A phenylalanine in a loop stands out at this binding site on a DUF4878 domain-containing protein from Bacteroidota. The starting design, a helical minibinder of 72 residues, gathers several side chains around its ring. All structures and outcomes here come from computation, and none from experiment.

Target sequence: MKKNNLILLVFTLLIITSCTAQNDDKSQIQEVLTKFCKAGDENDTKELATCLDDNYRIVMNRLFGSTEVSIMDKAVYLDKIKAKEFGGDSRTLTIENIILNGTTASAKVVLKGTKSSFISLITLVQDAQGYWKLIGDMPIVQ

Starting binder: DDDDDDDSEESRQERAAAVFMAALRFHRAISDGGSEAEVRRAFEKLMRASRDPGEKRWARQAYSEFMRSQSQ

Modelled complex:
């Protein structure tokens, strides 16, 4: 193989790698959202915790006629999953949109289950090791 | 008076979670076609747990609509 063909092959690989790096972020976000849904359904708090930033919060605004904003942090949420007060469903996840903003992202998702159906605005952060984690959820009940 | 000295943020979150669960359970009892007894129990539990007038109004209206659907 001549030098010119090897140099061209290396340039082609670099271009492909750059394109797949951008798609890799959205793919990683899809994967963590999928794991989040499955782990919640299975009440697998160990796996669920790996999806969540330490500062994860659910912000519940005016659900069920409420006039207030209520907040549930990671520890309370995981406790309710462990106690099987939350989770234990078989939900279908639909990711309607992912918006990347550097090391942050947002996603609009539909979690349609037999026990409950929610439309959520989810926020995500990329940690220092490059892994995407959920940091926020603002659900509306369908 | 449970709210005076130990009304921590964590305690507020636990109470909010309990009320949310009662509301969700009531909503699902209606949506899943639960028996009148199951829906009534879920309604009464929510009414005891909730301190929110809007939520109580929502619950009363949903319960009234359920009862009308059972009489047809």

That phenylalanine is target F64, which forms a hydrophobic patch with M60, L63, F86 and F118. The binder's second helix lies across this patch, while a loop and the fourth helix meet target G65 to T67. Each step mutates the current lead, initially the starting design, and is compared with it.

Step 1 combines A17L and D52T. Binder A17, in the second helix, grazes target M72 and K80, and the loop residue D52 hydrogen bonds to target S66 and T67. Computed binding goes down sharply, and no reliable complex emerges. Leucine may crowd a tight spot, or threonine may be too short to replace aspartate.

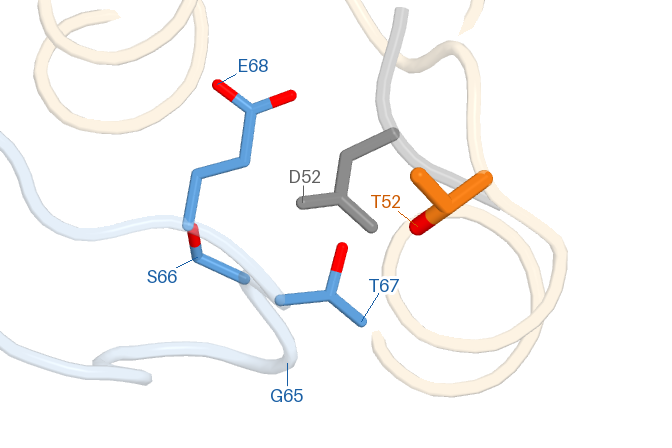
D52T beside target S66, T67 and E68, with the old side chain gray, the new one orange and target residues blue. These views use one predicted model apiece and draw its polar contacts as dashes; only those that persist from model to model count as bonds in the text.

Step 2 is E55N, in the fourth helix, where the glutamate makes a backbone-to-backbone hydrogen bond with target G65. Predicted affinity is higher, and this becomes the current lead. N55 keeps that bond and adds one to the backbone of target F64, probably because its amide can donate a hydrogen bond, as a carboxylate cannot.

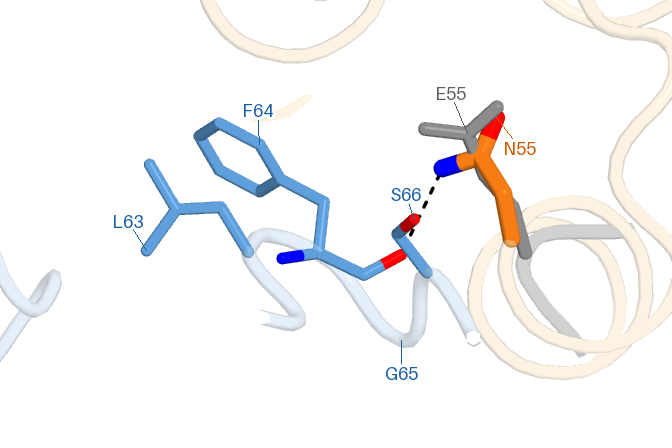
E55N near target F64 and G65.

Step 3 pairs M21Y with R25N in the second helix. M21 rests on target E85 and F86, and R25 just reaches E85. Computed binding is about the same, so the lead stands. Tyrosine covers the same residues as methionine, and N25 gives up only a marginal contact.

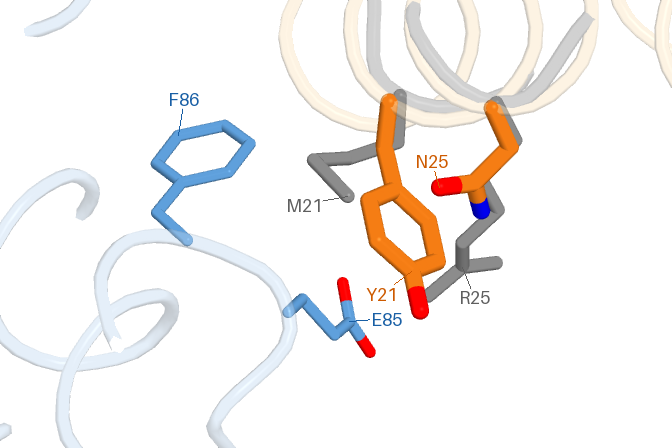
M21Y and R25N with target E85 and F86.

Step 4 brings Q13L, L24S, D32K and N55Q. Q13 lies along target I71 to D73, hydrogen bonding to the D73 backbone. L24 touches target F64, D32 forms a salt bridge with target K115, and N55 bonds to the target's loop backbone. The variant is a poorer predicted binder. Q55 preserves its bonds, so likelier causes are the lost hydrogen bond at 13, the lost salt bridge at 32, or a polar serine against F64.

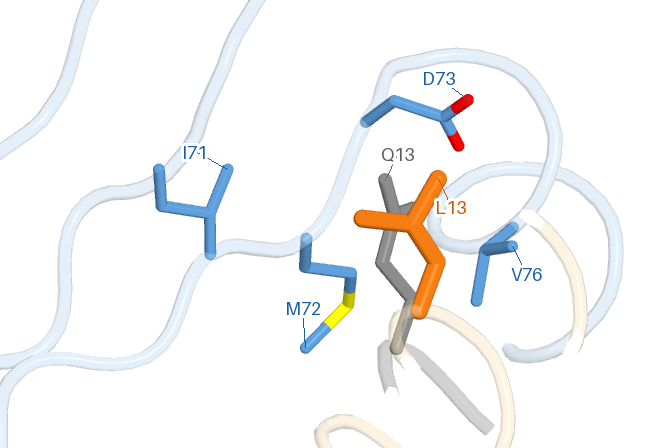
Q13L alongside target I71, M72 and D73.

Step 5 makes F20M and M21S. F20 sits in the middle of the hydrophobic patch, and M21 lies against target E85 and F86. The pair is predicted to improve binding and is carried forward. M20 reaches all of the patch except F118, while S21 hydrogen bonds to E85. That new bond is a plausible source of the gain, though neither mutation is tried alone.

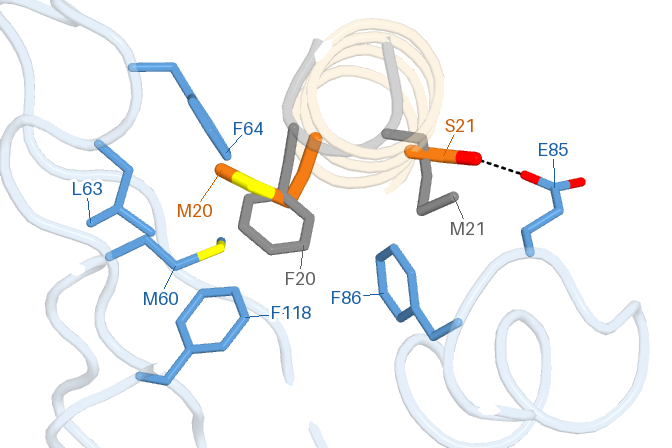
F20M and M21S among target F64, E85, F86 and F118.

Step 6 introduces A18V, H27Q and R28N, all in the second helix. A18 brushes target K80, H27 leans on F64, and R28 sits against the similarly charged K115. Computed binding goes up, giving a new lead. V18 and Q27 touch what their predecessors did, N28 hydrogen bonds to target S116, and binder E14 regains a salt bridge to K80 lost in step 5. These polar contacts may contribute, but no single mutation can be credited.

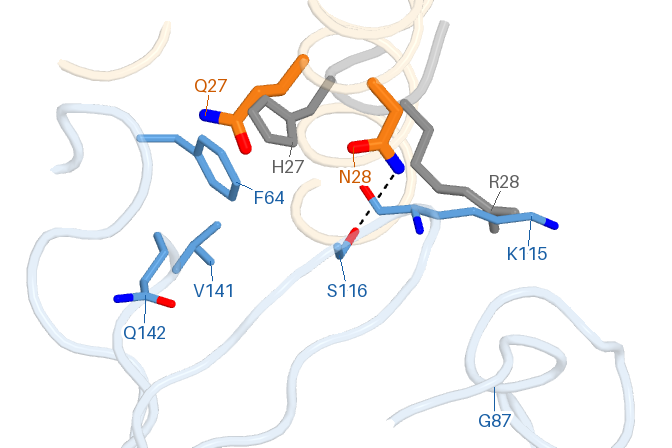
H27Q and R28N near target F64, K115 and S116.

Step 7 tries D7N and R48K, in the first and third helices, where neither residue has a steady target contact. Predicted affinity is essentially unchanged and the lead stays. The replacements also remain off the interface.

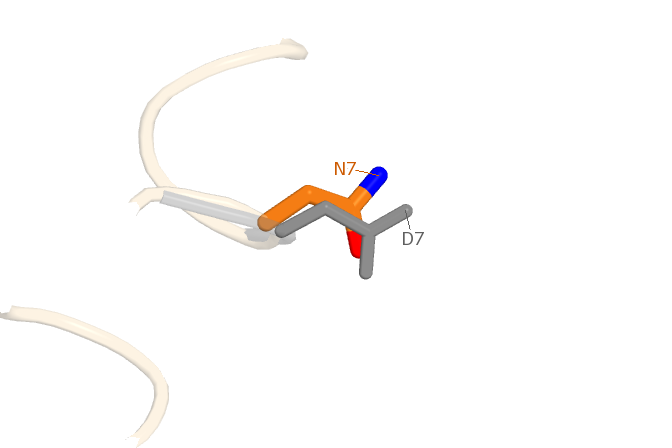
D7N, with no target residue close enough to draw.

Step 8 combines S21R, A23V, L24N and D52L. S21 bonds to target E85, A23 and L24 flank F64, and D52 bonds to S66 and the T67 backbone. Predicted affinity is far lower, with no dependable binding mode. Possible causes include extra bulk at 21 and 23, an amide against the hydrophobic patch, and a side chain at 52 that cannot hydrogen bond.

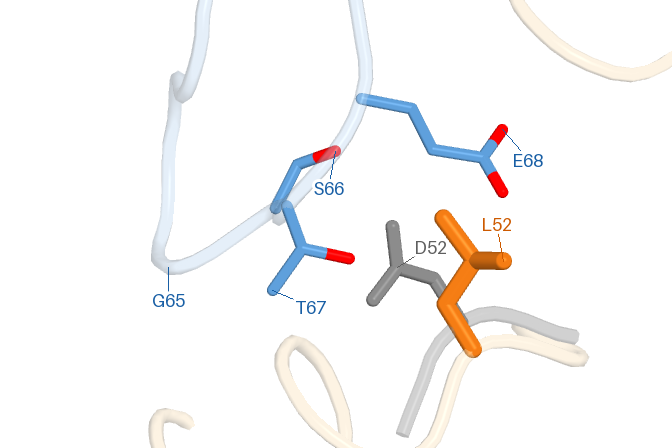
D52L near target S66 and T67, with the variant laid onto the earlier design's pose.

Step 9 makes Q13K, S21R, L24F and D52H. The original residues bond to the target's D73 backbone, bond to E85, touch F64 and F118, and bond to S66 and T67, respectively. The set is predicted to impair binding severely, and the binder cannot be placed with confidence. Disturbing several anchors at once may be the problem.

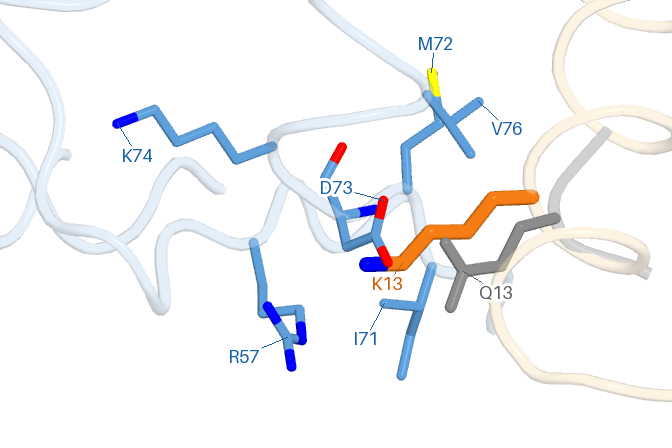
Q13K near target I71, M72 and D73, with the variant laid onto the earlier design's pose.

Step 10 is S71A, near the end of the binder, where the serine makes no lasting target contact. Computed binding holds level, and the mutation is not kept. Alanine stays clear of the target too.

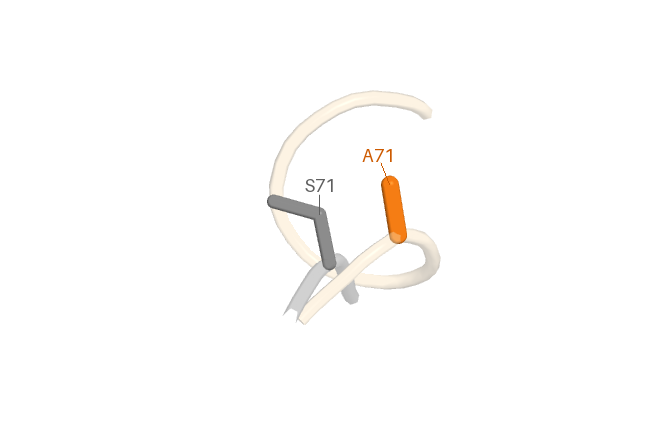
S71A, with no target residue near enough to show.

Step 11 brings V18L, M20F, A42L and A49L. V18 skims target K80, M20 occupies the hydrophobic patch, and the two third-helix alanines are off the interface. The result is a better predicted binder and takes over as lead. L18 settles against target K80 and E85, and the restored F20 reaches F118 again. Fuller packing probably helps, although L42 and L49, which make no steady target contact, could act through the binder's fold.

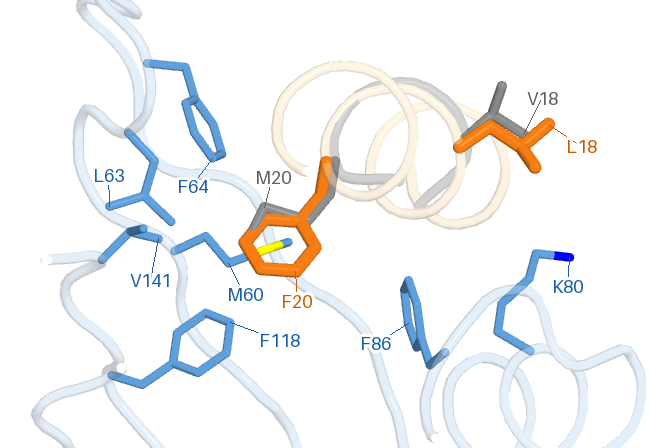
M20F and V18L with target F64, K80, F86 and F118.

Step 12 tries L18I, Q27M, D32A and D52Q. L18 lies on target K80 and E85, Q27 touches F64, D32 grazes K115, and D52 bonds to S66. Computed binding goes down steeply. I18 hardly reaches K80, binder L24 leaves F64, and S21 loses its bond to the E85 backbone. M27, A32 and Q52 all gain contacts, so the likelier explanation is a poorer seating of the second helix.

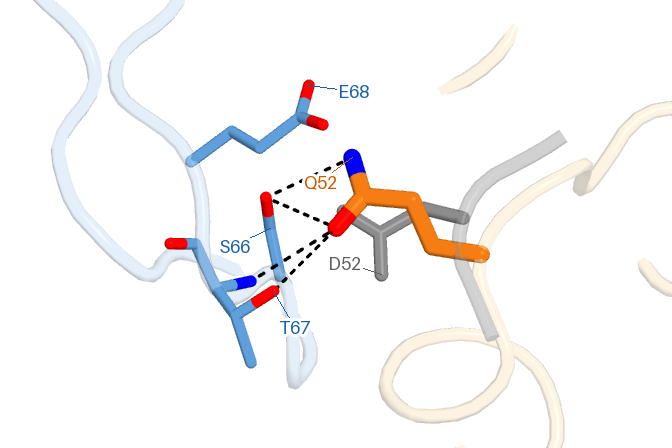
D52Q beside target S66, T67 and E68.

Step 13 combines Q27M, N28H, D52H and N55I. Q27 touches target F64, while N28, D52 and N55 hydrogen bond to S116, S66 and the F64 backbone, respectively. Predicted affinity is lower. All three bonds disappear, which may outweigh the new ones from H28 to the target T114 backbone and from H52 to T67. Isoleucine at 55 has no polar side-chain group to offer the loop.

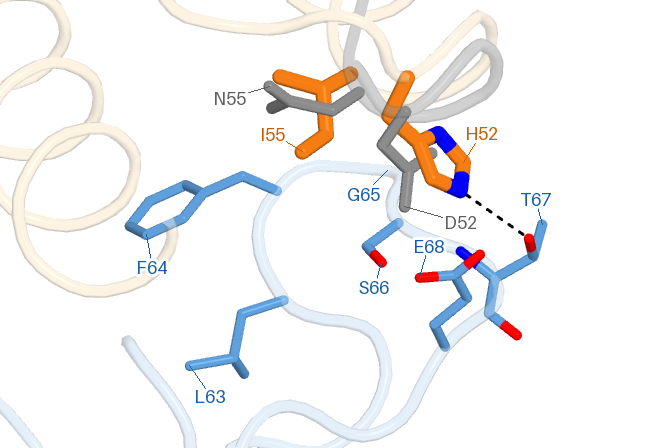
D52H and N55I along target F64 to E68.

Step 14 makes Q13R, A17V, L18F and W58N. Q13 bonds to the target's D73 backbone, A17 nestles among M72, K80 and F86, L18 meets K80 and E85, and W58 covers F64 and G65. This is a much poorer predicted binder, with no trustworthy complex. As in step 1, a larger residue at 17 may not fit, and removing the tryptophan ring could also be costly.

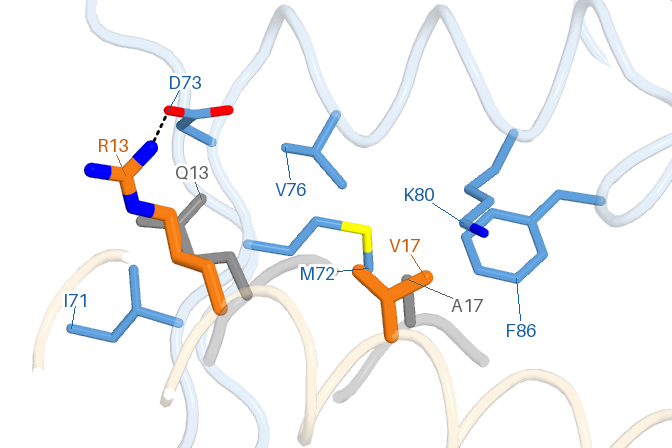
A17V and Q13R near target M72, D73, K80 and F86.

Step 15 pairs N28R with S31Q. N28 touches target K115 and bonds to S116, while S31 has no steady partner. Computed binding hardly moves, and the lead is retained. R28 bonds to the K115 backbone instead, and Q31 just reaches target Q142. Arginine's positive charge therefore seems tolerable here.

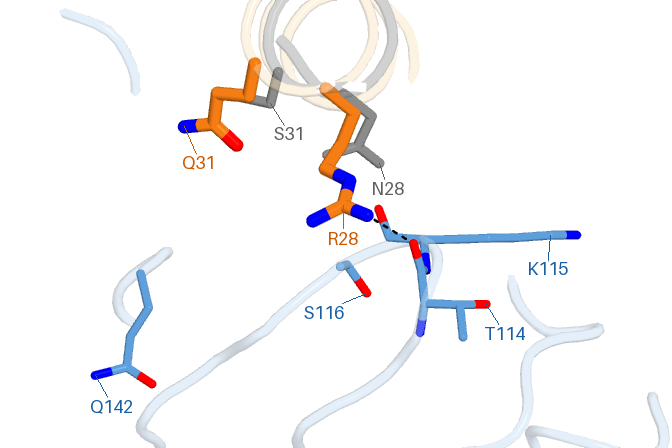
N28R and S31Q near target K115, S116 and Q142.

Step 16 tries D4I and R48K, both at positions away from the interface. Predicted affinity stays about where it was, and neither is adopted. The new side chains likewise find no steady target contact.

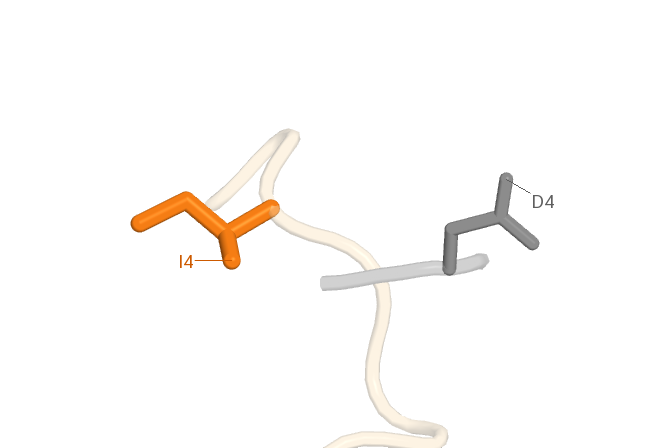
D4I, with the old binder laid onto the new pose and no target residue within drawing range.

The best design overall comes from step 11. It differs from the start by A18L, M21S, H27Q, R28N, A42L, A49L and E55N. Its predicted affinity is far higher, and its interface is modelled with confidence.

Final binder: DDDDDDDSEESRQERAALVFSAALRFQNAISDGGSEAEVRRLFEKLMRLSRDPGNKRWARQAYSEFMRSQSQ

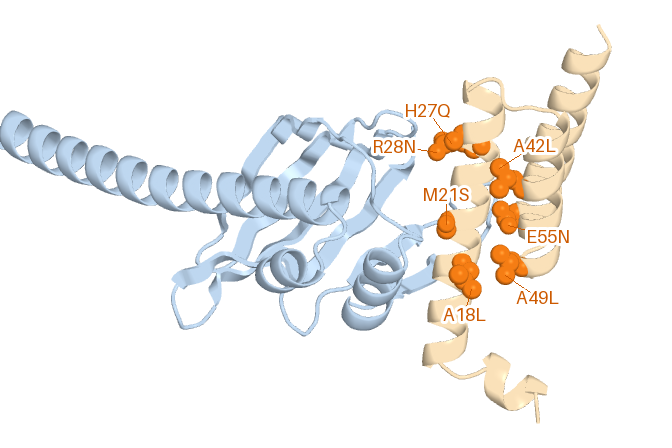
The final complex, with the target pale blue, the binder pale orange and side chains that differ from the start as orange spheres.

The predictions favor a hydrophobic core around target F64. Binder position 20 fills the patch with phenylalanine or methionine, supported by A23, L24 and W58. Toward target K80, they favor a small alanine at 17, leucine at 18 and the E14 salt bridge.

Around that core they favor hydrogen bonds, from binder Q13 to the target D73 backbone, S21 to E85, D52 to S66, and N55 to the F64 backbone. Position 28 accepts asparagine or arginine. Only N55 is shown to raise computed binding on its own.

The changes to avoid are enlarging A17, replacing Q13, L24 or D52, and putting arginine at 21. Every variant with one of these has lower predicted affinity, though each also carries other mutations. Edits confined to positions off the interface make little predicted difference.